Engineer: How does a nanobody hold a mostly helical surface where acidic side chains sit among polar and hydrophobic ones? The target is a transcriptional regulator from Companilactobacillus sp., possibly just one domain of it.

Target: MIELSKRKLAYLEELYSDYTNINNLIATRVLELDHPWKQTDENIGGGRSSHISRPQEEIVIKRENDIRLQWLLKLQVAGDKAVEQFTDEQQRMYELKYLSNDYYDWEIVGDIMGCSHTSIYRKRYKFLELLGKQIGYC

Starting nanobody: EVQLVESGGGLVQPGGSLRLSCVGSGRTALIKSMGWYRQAPGQEPEFLARITRAGSTKYADSVKGRFTISRDLAKSTVYLQMDYLKPEDTAVYYCNARLFRRGAEAWGQGTQVTVSS

Backbone model:
Amino acid sequence: MIELSKRKLAYLEELYSDYTNINNLIATRVLELDHPWKQTDENIGGGRSSHISRPQEEIVIKRENDIRLQWLLKLQVAGDKAVEQFTDEQQRMYELKYLSNDYYDWEIVGDIMGCSHTSIYRKRYKFLELLGKQIGYC
Amino acid sequence: EVQLVESGGGLVQPGGSLRLSCVGSGRTALIKSMGWYRQAPGQEPEFLARITRAGSTKYADSVKGRFTISRDLAKSTVYLQMDYLKPEDTAVYYCNARLFRRGAEAWGQGTQVTVSS
């Protein structure tokens, strides 16, 4: 079993935050790829963009080859699998930390749940580990 | 503050097919799973199908093999494909979302499905 570094744990918190907004991130990126060359004013950006020679088949290829979209889809799958595995306690941690709009730090989450600060940080590690396993960090 | 809106209901002949849609809006990040129920007049509501974020599905025995639940790429819309419809499938069909808030649910207003000759 690979132990998660402090830097990887911090990044996993950011990934849970992105996962919480994942459907919007995917929809936005799809829209960007489907309409990449339309501008409201062609002269503001210093001229016309170059014309793509085969636009009709390229939208499907662009989506499949887009590194950002493919990452977002992988994060969506990983987050969905992590959430499916949540214990009732981990579901409560997720609700408080990521869904409450109060931006609680983990110590406040622990206070609400009746956990010591030491206990909530041990539970945080396990919570982050669920997502870490789905993305290959451990 | 999750809102659900169903569409796709209507009149269909026995043996026909219909596809219902349910669009979620508002704070959709709260949605844990989505499902379909139906209620005929004078009867208790009946569970039909549910899909989780990871794509796990559950079906009532009464519709297994005939109904299929699915969702779109961004997972904000859920569908119910209904095949081999029978007169006893006549009911108001409701979309439901279970939320991460303990015990919280959201319901649509329903869409009428009528199966008759």
């Amino acid at each position: 079993m690979i132990e998660l570094s402090k830097r990887k744990l911090a990044y996993l918190e950011e990934l849970y935050s992105d996962y919480t907004n994942i459907n919007n991130l995917i929809a936005t990126r799809v829209l960007e790829l489907d309409h990449p060359w339309k501008q409201t004013d062609e002269n503001i950006g210093g001229g016309r963009s170059s014309h793509i020679s085969r636009p009709q088949e390229e939208i499907v290829i662009k989506r499949e080859n887009d590194i950002r979209l493919q990452w977002l889809l992988k994060l969506q799958v990983a987050g969905d699998k992590a959430v499916e595995q949540f214990t009732d306690e981990q579901q409560r941690m997720y609700e408080l930390k990521y869904l409450s709009n109060d931006y609680y730090d983990w110590e406040i989450v622990g206070d609400i749940m009746g956990c010591s600060h030491t206990s909530i940080y041990r539970k945080r590690y396990k919570f982050l580990e669920l997502l870490g396993k789905q993305i290959g960090y451990c | 503050e999750v809102q659900l809106v169903e569409s796709g209901g209507g009149l269909v002949q026995p043996g026909g097919s219909l596809r219902l849609s349910c669009v979620g809006s508002g704070r959709t990040a709260l949605i844990k799973s989505m499902g379909w129920y139906r209620q005929a007049p004078g009867q208790e509501p009946e569970f039909l199908a549910r899909i989780t974020r990871a794509g796990s599905t559950k079906y009532a025995d009464s519709v297994k093999g005939r109904f299929t639940i699915s969702r779109d790429l961004a997972k904000s819309t859920v569908y119910l494909q209904m095949d081999y419809l029978k007169p006893e499938d006549t009911a108001v069909y409701y979309c439901n979302a279970r939320l991460f808030r303990r015990g919280a649910e959201a319901w649509g207003q329903g869409t009428q499905v009528t199966v008759s000759s």

Analyst: It needs to cover the hydrophobic groups while giving the polar ones partners. All structures and binding changes here are computed predictions, with none measured. Numbering is sequential along each chain, without an antibody scheme.

At the start, the binder's CDR1 meets target Q91 and L99, its CDR2 meets Y19, D80 and E84, and its CDR3 lays F100 against the helical surface. Framework residues also reach target N23, L73, Q76 and D80.

Engineer: Taking each change on the parent, the best binder so far, what does R to Y at position 102 do?

Analyst: Predicted binding is essentially unchanged, so the parent stays. Arginine and tyrosine alike only graze target E95 from this CDR3 position.

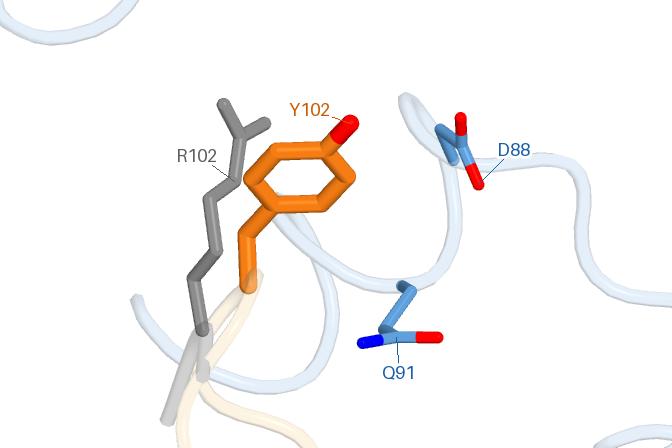
R to Y at position 102 near target D88 and Q91, with the old side chain gray, the new one orange and target residues blue. In every panel, a dashed line is a polar contact in that particular model; only those that persist from model to model count as bonds in the text.

Engineer: What about L to R at position 30 with A to E at position 104?

Analyst: The predicted loss is large, and no reliable pose emerges. Binder L30 in CDR1 rests on target L99, while A104 in CDR3 has no steady contact. Putting a charge against leucine may be costly, but the paired changes cannot be separated.

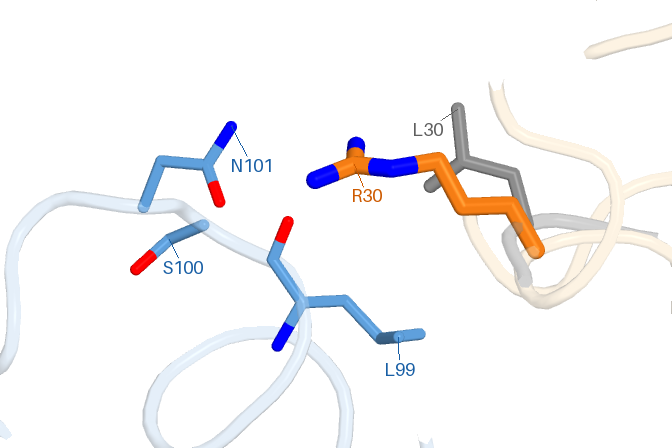
L to R at position 30, overlaid on the parent's pose, with target L99, S100 and N101.

Engineer: And F to I at position 100?

Analyst: This variant is predicted to bind far more weakly and has no dependable placement. The parent's F100 packs against target V83, Q91, Y94 and L99. Isoleucine is hydrophobic too, but probably cannot span that patch as a broad ring does.

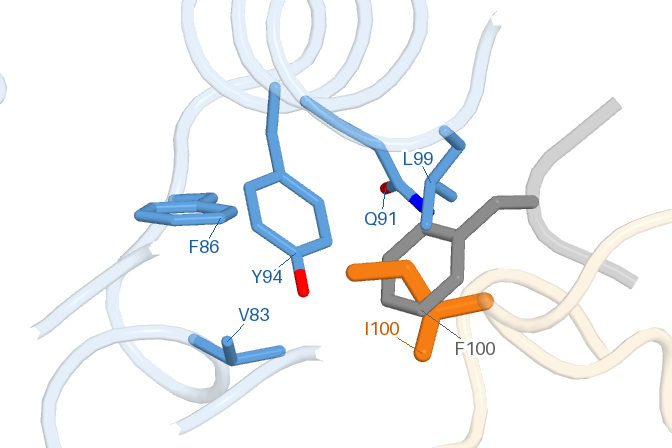
F to I at position 100, with target V83, F86, Q91, Y94 and L99.

Engineer: How does G to E at position 55 fare with R to K at position 101?

Analyst: The modelled interface improves, and this becomes the parent. Position 55 in CDR2 makes no steady contact either way. In CDR3, K101 packs on target E95, which arginine only brushed. Binder T52 gains packing on target E84, and the salt bridge to target D80 passes from binder K75 to R53. Neither change can take sole credit.

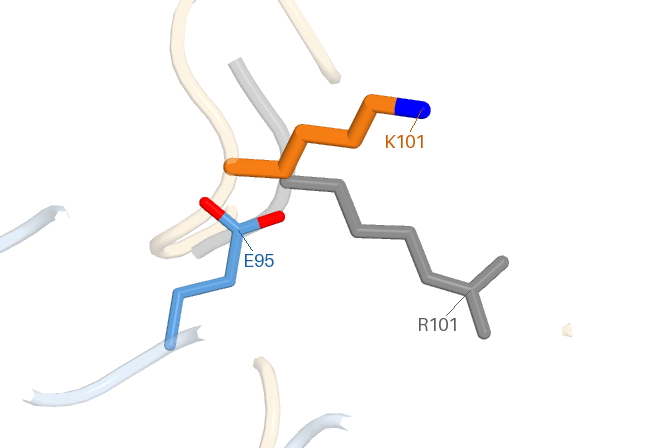
R to K at position 101, with target E95.

Engineer: What happens with K to S at position 32?

Analyst: A large predicted loss follows, leaving the pose uncertain. K32 in CDR1 both hydrogen-bonds to target Q91 and packs against it. Serine is probably too short to do the same.

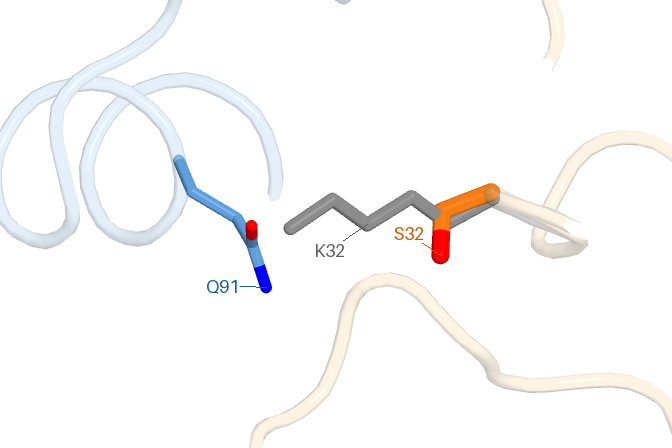
K to S at position 32, overlaid on the parent's pose, with target Q91.

Engineer: And F to H at position 100?

Analyst: The modelled interface deteriorates sharply, with no trustworthy pose. In this parent, F100 has a backbone hydrogen bond to target Q91 as well as its packing. Histidine keeps a ring, but a smaller, more polar one that likely suits this largely hydrophobic patch poorly.

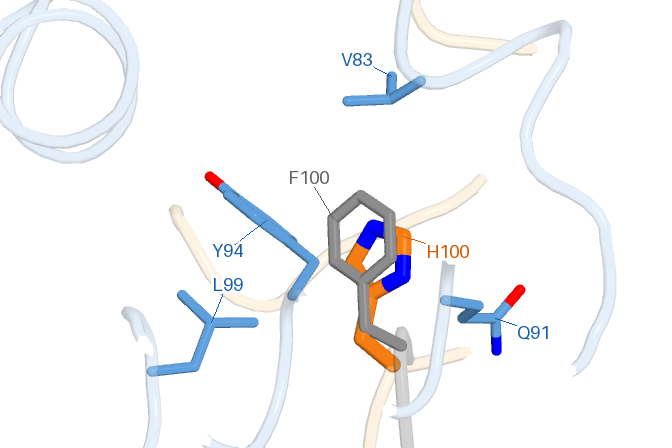
F to H at position 100, overlaid on the parent's pose, with target V83, Q91, Y94 and L99.

Engineer: What about L to M at the binder's position 99?

Analyst: It is predicted to bind more tightly and is carried forward. The contacts do not explain why: both CDR3 side chains only skim target Q91, and binder R53 loses its salt bridge to target D80.

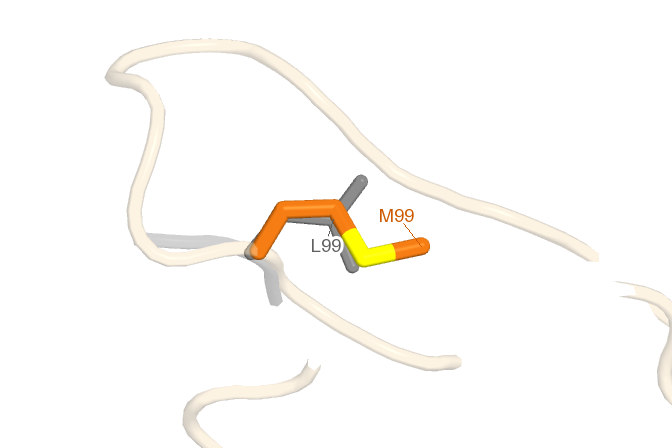
L to M at binder position 99, with no target residue close enough to be drawn.

Engineer: Suppose K to F at position 32 comes with T to R at position 52?

Analyst: The predicted loss is large, and the binder sits differently. In the parent, K32 hydrogen-bonds to target Q91, and T52 in CDR2 to target E84. In the variant, F32 packs on target E95 and L99, while R52 forms a salt bridge with E95 but lies near the like charge of target R92. The new contacts apparently cannot replace the old arrangement.

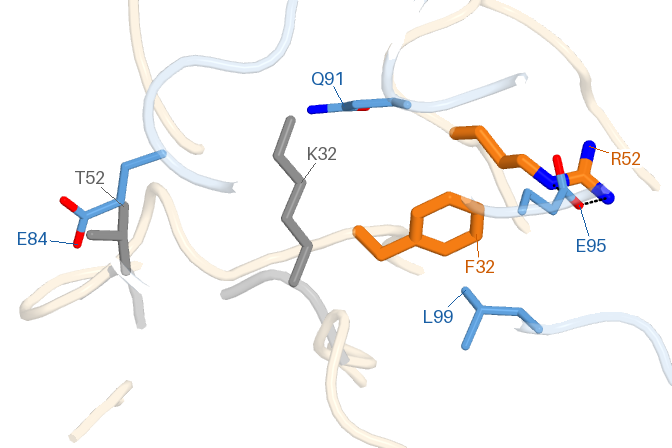
K to F at position 32 and T to R at position 52, with target E84, Q91, E95 and L99.

Engineer: What does K to T at position 32 give?

Analyst: Predicted binding is much weaker, with no settled pose. Like serine, threonine offers a hydroxyl on a short side chain, suggesting that engaging target Q91 takes lysine's reach and perhaps its charge.

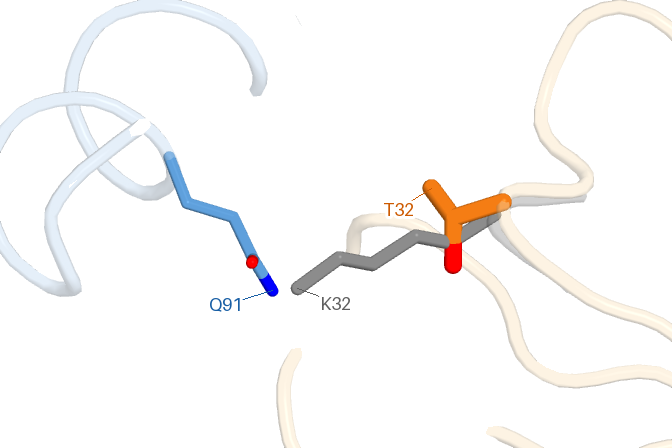
K to T at position 32, overlaid on the parent's pose, with target Q91.

Engineer: And R to K at position 27 with F to T at position 100?

Analyst: The modelled interface deteriorates badly, and the binder cannot be placed reliably. R27 in CDR1 normally hydrogen-bonds to the backbone of target L99. Removing the F100 ring could account for the loss, given the earlier variants, so the effect of K27 remains unknown.

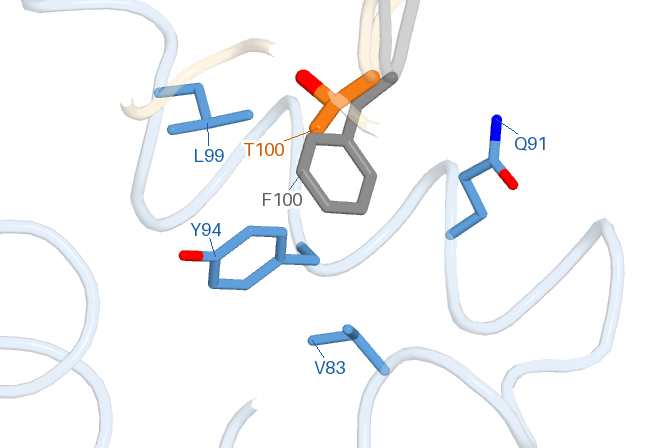
F to T at position 100, overlaid on the parent's pose, with target V83, Q91, Y94 and L99.

Engineer: How about R to M at position 102?

Analyst: That brings a predicted gain and a new parent. Arginine has no steady contact by this stage, whereas methionine lightly touches target D88 and Q91, and binder R53 regains its salt bridge to target D80. The benefit may be indirect. Removing the charge is unlikely to explain it fully, since tyrosine made no real difference in an earlier parent.

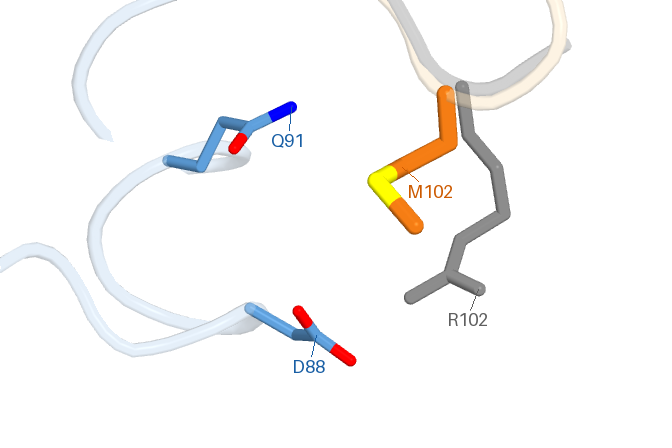
R to M at position 102, with target D88 and Q91.

Engineer: What follows from R to N at position 53?

Analyst: It is predicted to bind far more weakly, without a credible pose. R53 in CDR2 hydrogen-bonds to target Y19, and both packs and forms a salt bridge with D80. Asparagine, short and neutral, cannot form that bridge and probably cannot reach both partners.

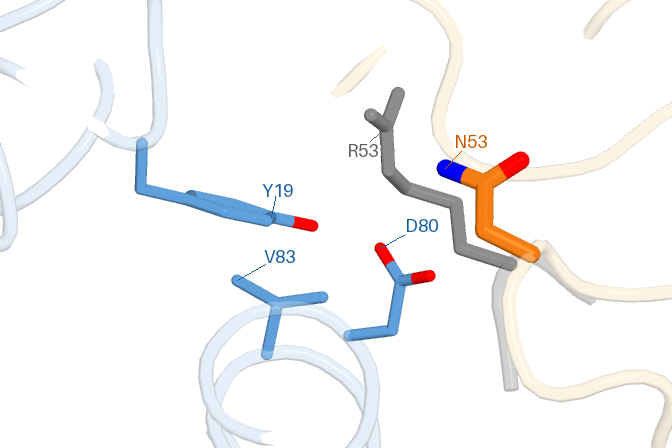
R to N at position 53, overlaid on the parent's pose, with target Y19, D80 and V83.

Engineer: And M to F at the binder's position 99?

Analyst: The modelled interface holds about level, so methionine stays. Either side chain only grazes target Q91. Binder K75 regains its salt bridge to target D80, without an evident benefit.

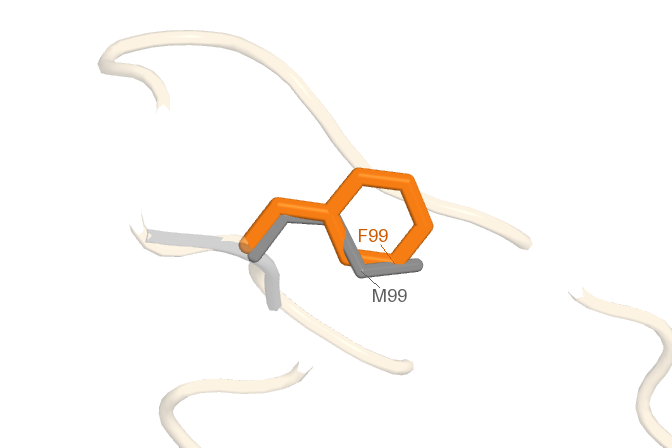
M to F at binder position 99, with no target residue close enough to be drawn.

Engineer: What about T to A at position 28 with T to V at position 52?

Analyst: There is a large predicted loss and no well-defined pose. T28 in CDR1 only brushes target N23, whereas T52 packs on and hydrogen-bonds to target E84. Valine has threonine's shape without its hydroxyl, making that bond the likelier cause, though the change is not isolated.

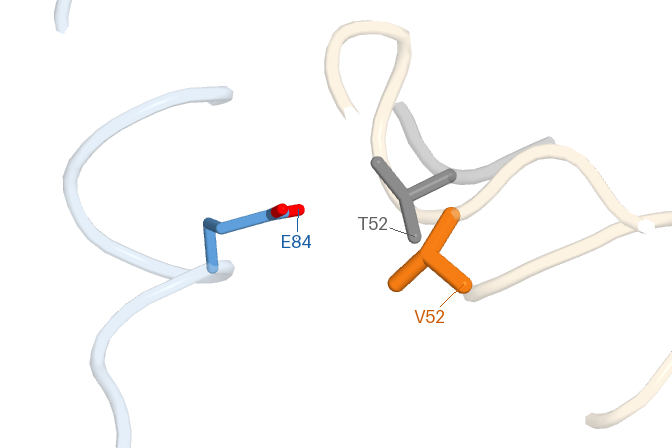
T to V at position 52, overlaid on the parent's pose, with target E84.

Engineer: How does L to E at position 30 fare?

Analyst: Predicted binding becomes much weaker. Leucine packs against target L99, but glutamate keeps no steady contact. Together with the earlier arginine variant, this suggests a preference for a nonpolar side chain here.

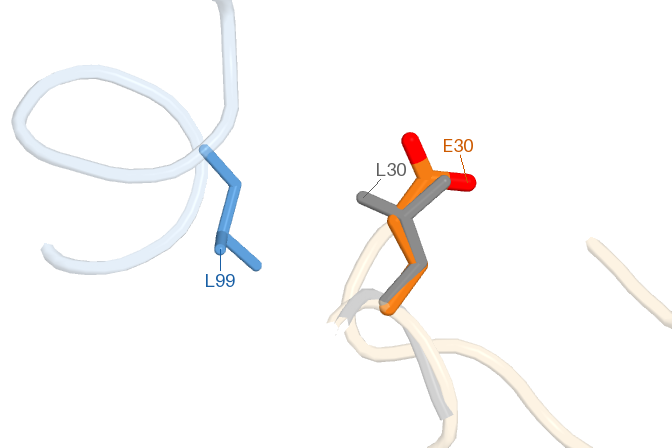
L to E at position 30, with target L99.

Engineer: And A to K at position 54?

Analyst: The modelled interface deteriorates severely, leaving the pose unresolved. A54 in CDR2 packs against target E84. Despite the nearby acids, lysine probably lacks room, and target K81 may repel it.

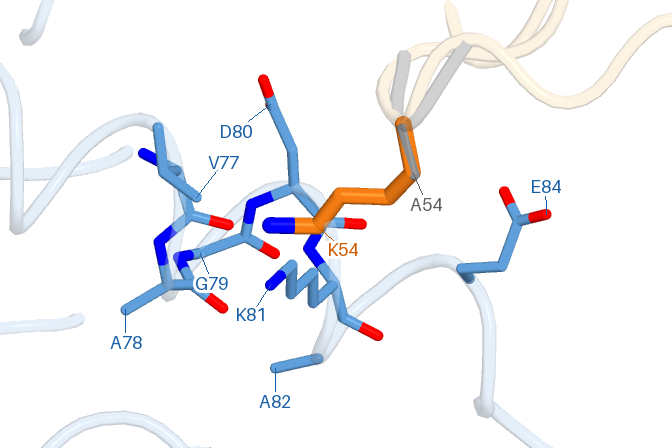
A to K at position 54, overlaid on the parent's pose, with target residues including D80, K81 and E84.

Engineer: What does R to G at position 53 do?

Analyst: The predicted loss is large, and the binder adopts another pose. Glycine only skims target Q76 and D80, giving up arginine's hydrogen bond to Y19 and salt bridge to D80. As with asparagine, this suggests arginine helps fix the binder's orientation.

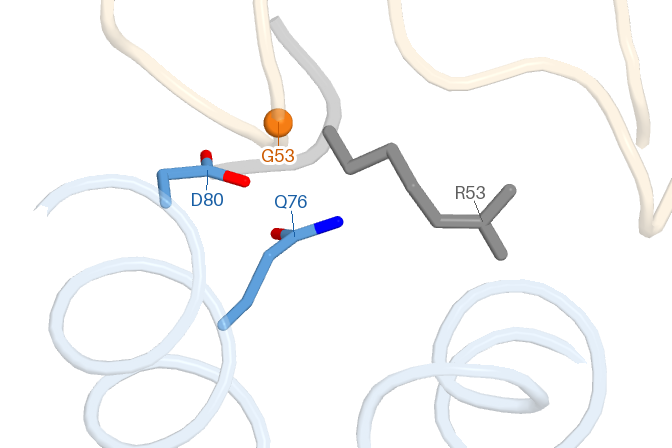
R to G at position 53, with the old binder laid onto the new pose and target Q76 and D80 drawn.

Engineer: And A to W at position 54?

Analyst: This variant is predicted to bind far more weakly, with no convincing pose. Alanine's methyl group sits against target E84. Tryptophan and lysine differ chemically but are both much larger, which points to limited space.

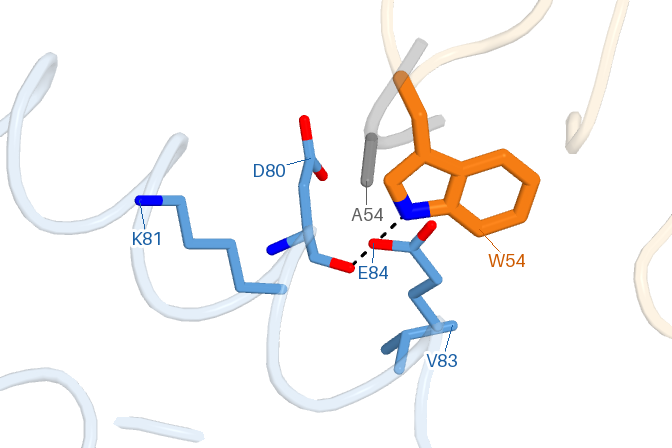
A to W at position 54, with target D80, K81, V83 and E84.

Engineer: Which design is best overall?

Analyst: The one carrying G to E at position 55, L to M at 99, R to K at 101 and R to M at 102. It is predicted to bind far more tightly than the start, with a confidently modelled interface.

Final nanobody: EVQLVESGGGLVQPGGSLRLSCVGSGRTALIKSMGWYRQAPGQEPEFLARITRAESTKYADSVKGRFTISRDLAKSTVYLQMDYLKPEDTAVYYCNARMFKMGAEAWGQGTQVTVSS

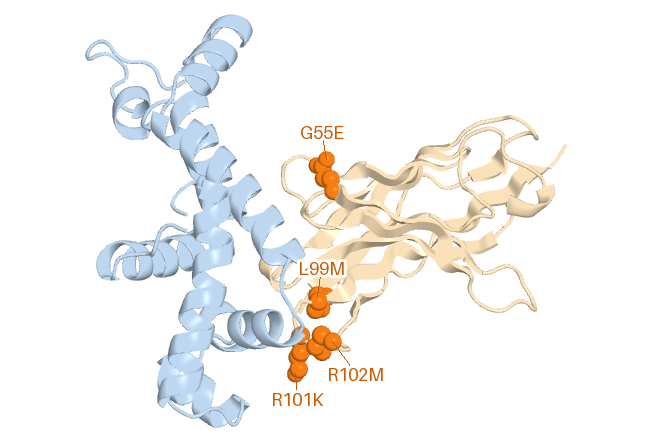
The whole final complex, with the target pale blue, the binder pale orange and side chains that differ from the start as orange spheres.

Engineer: So what does this target want from a binder?

Analyst: The predictions favor a broad hydrophobic ring at binder F100, against target V83, Q91, Y94 and L99, with nonpolar L30 also covering L99. They favor long, positive side chains at K32, for target Q91, and R53, for target Y19 and D80. Beside target E84, they favor a small residue at 54 and probably a hydroxyl at 52. Binder R27, A29, S56 and K101 also make contacts, but their individual worth is untested.

The predicted gains come from the margins, at binder positions 99, 102 and the pair 55 and 101. The changes to avoid are shortening K32 or R53, putting a smaller or polar residue at 100, adding charge at 30 and adding bulk at 54.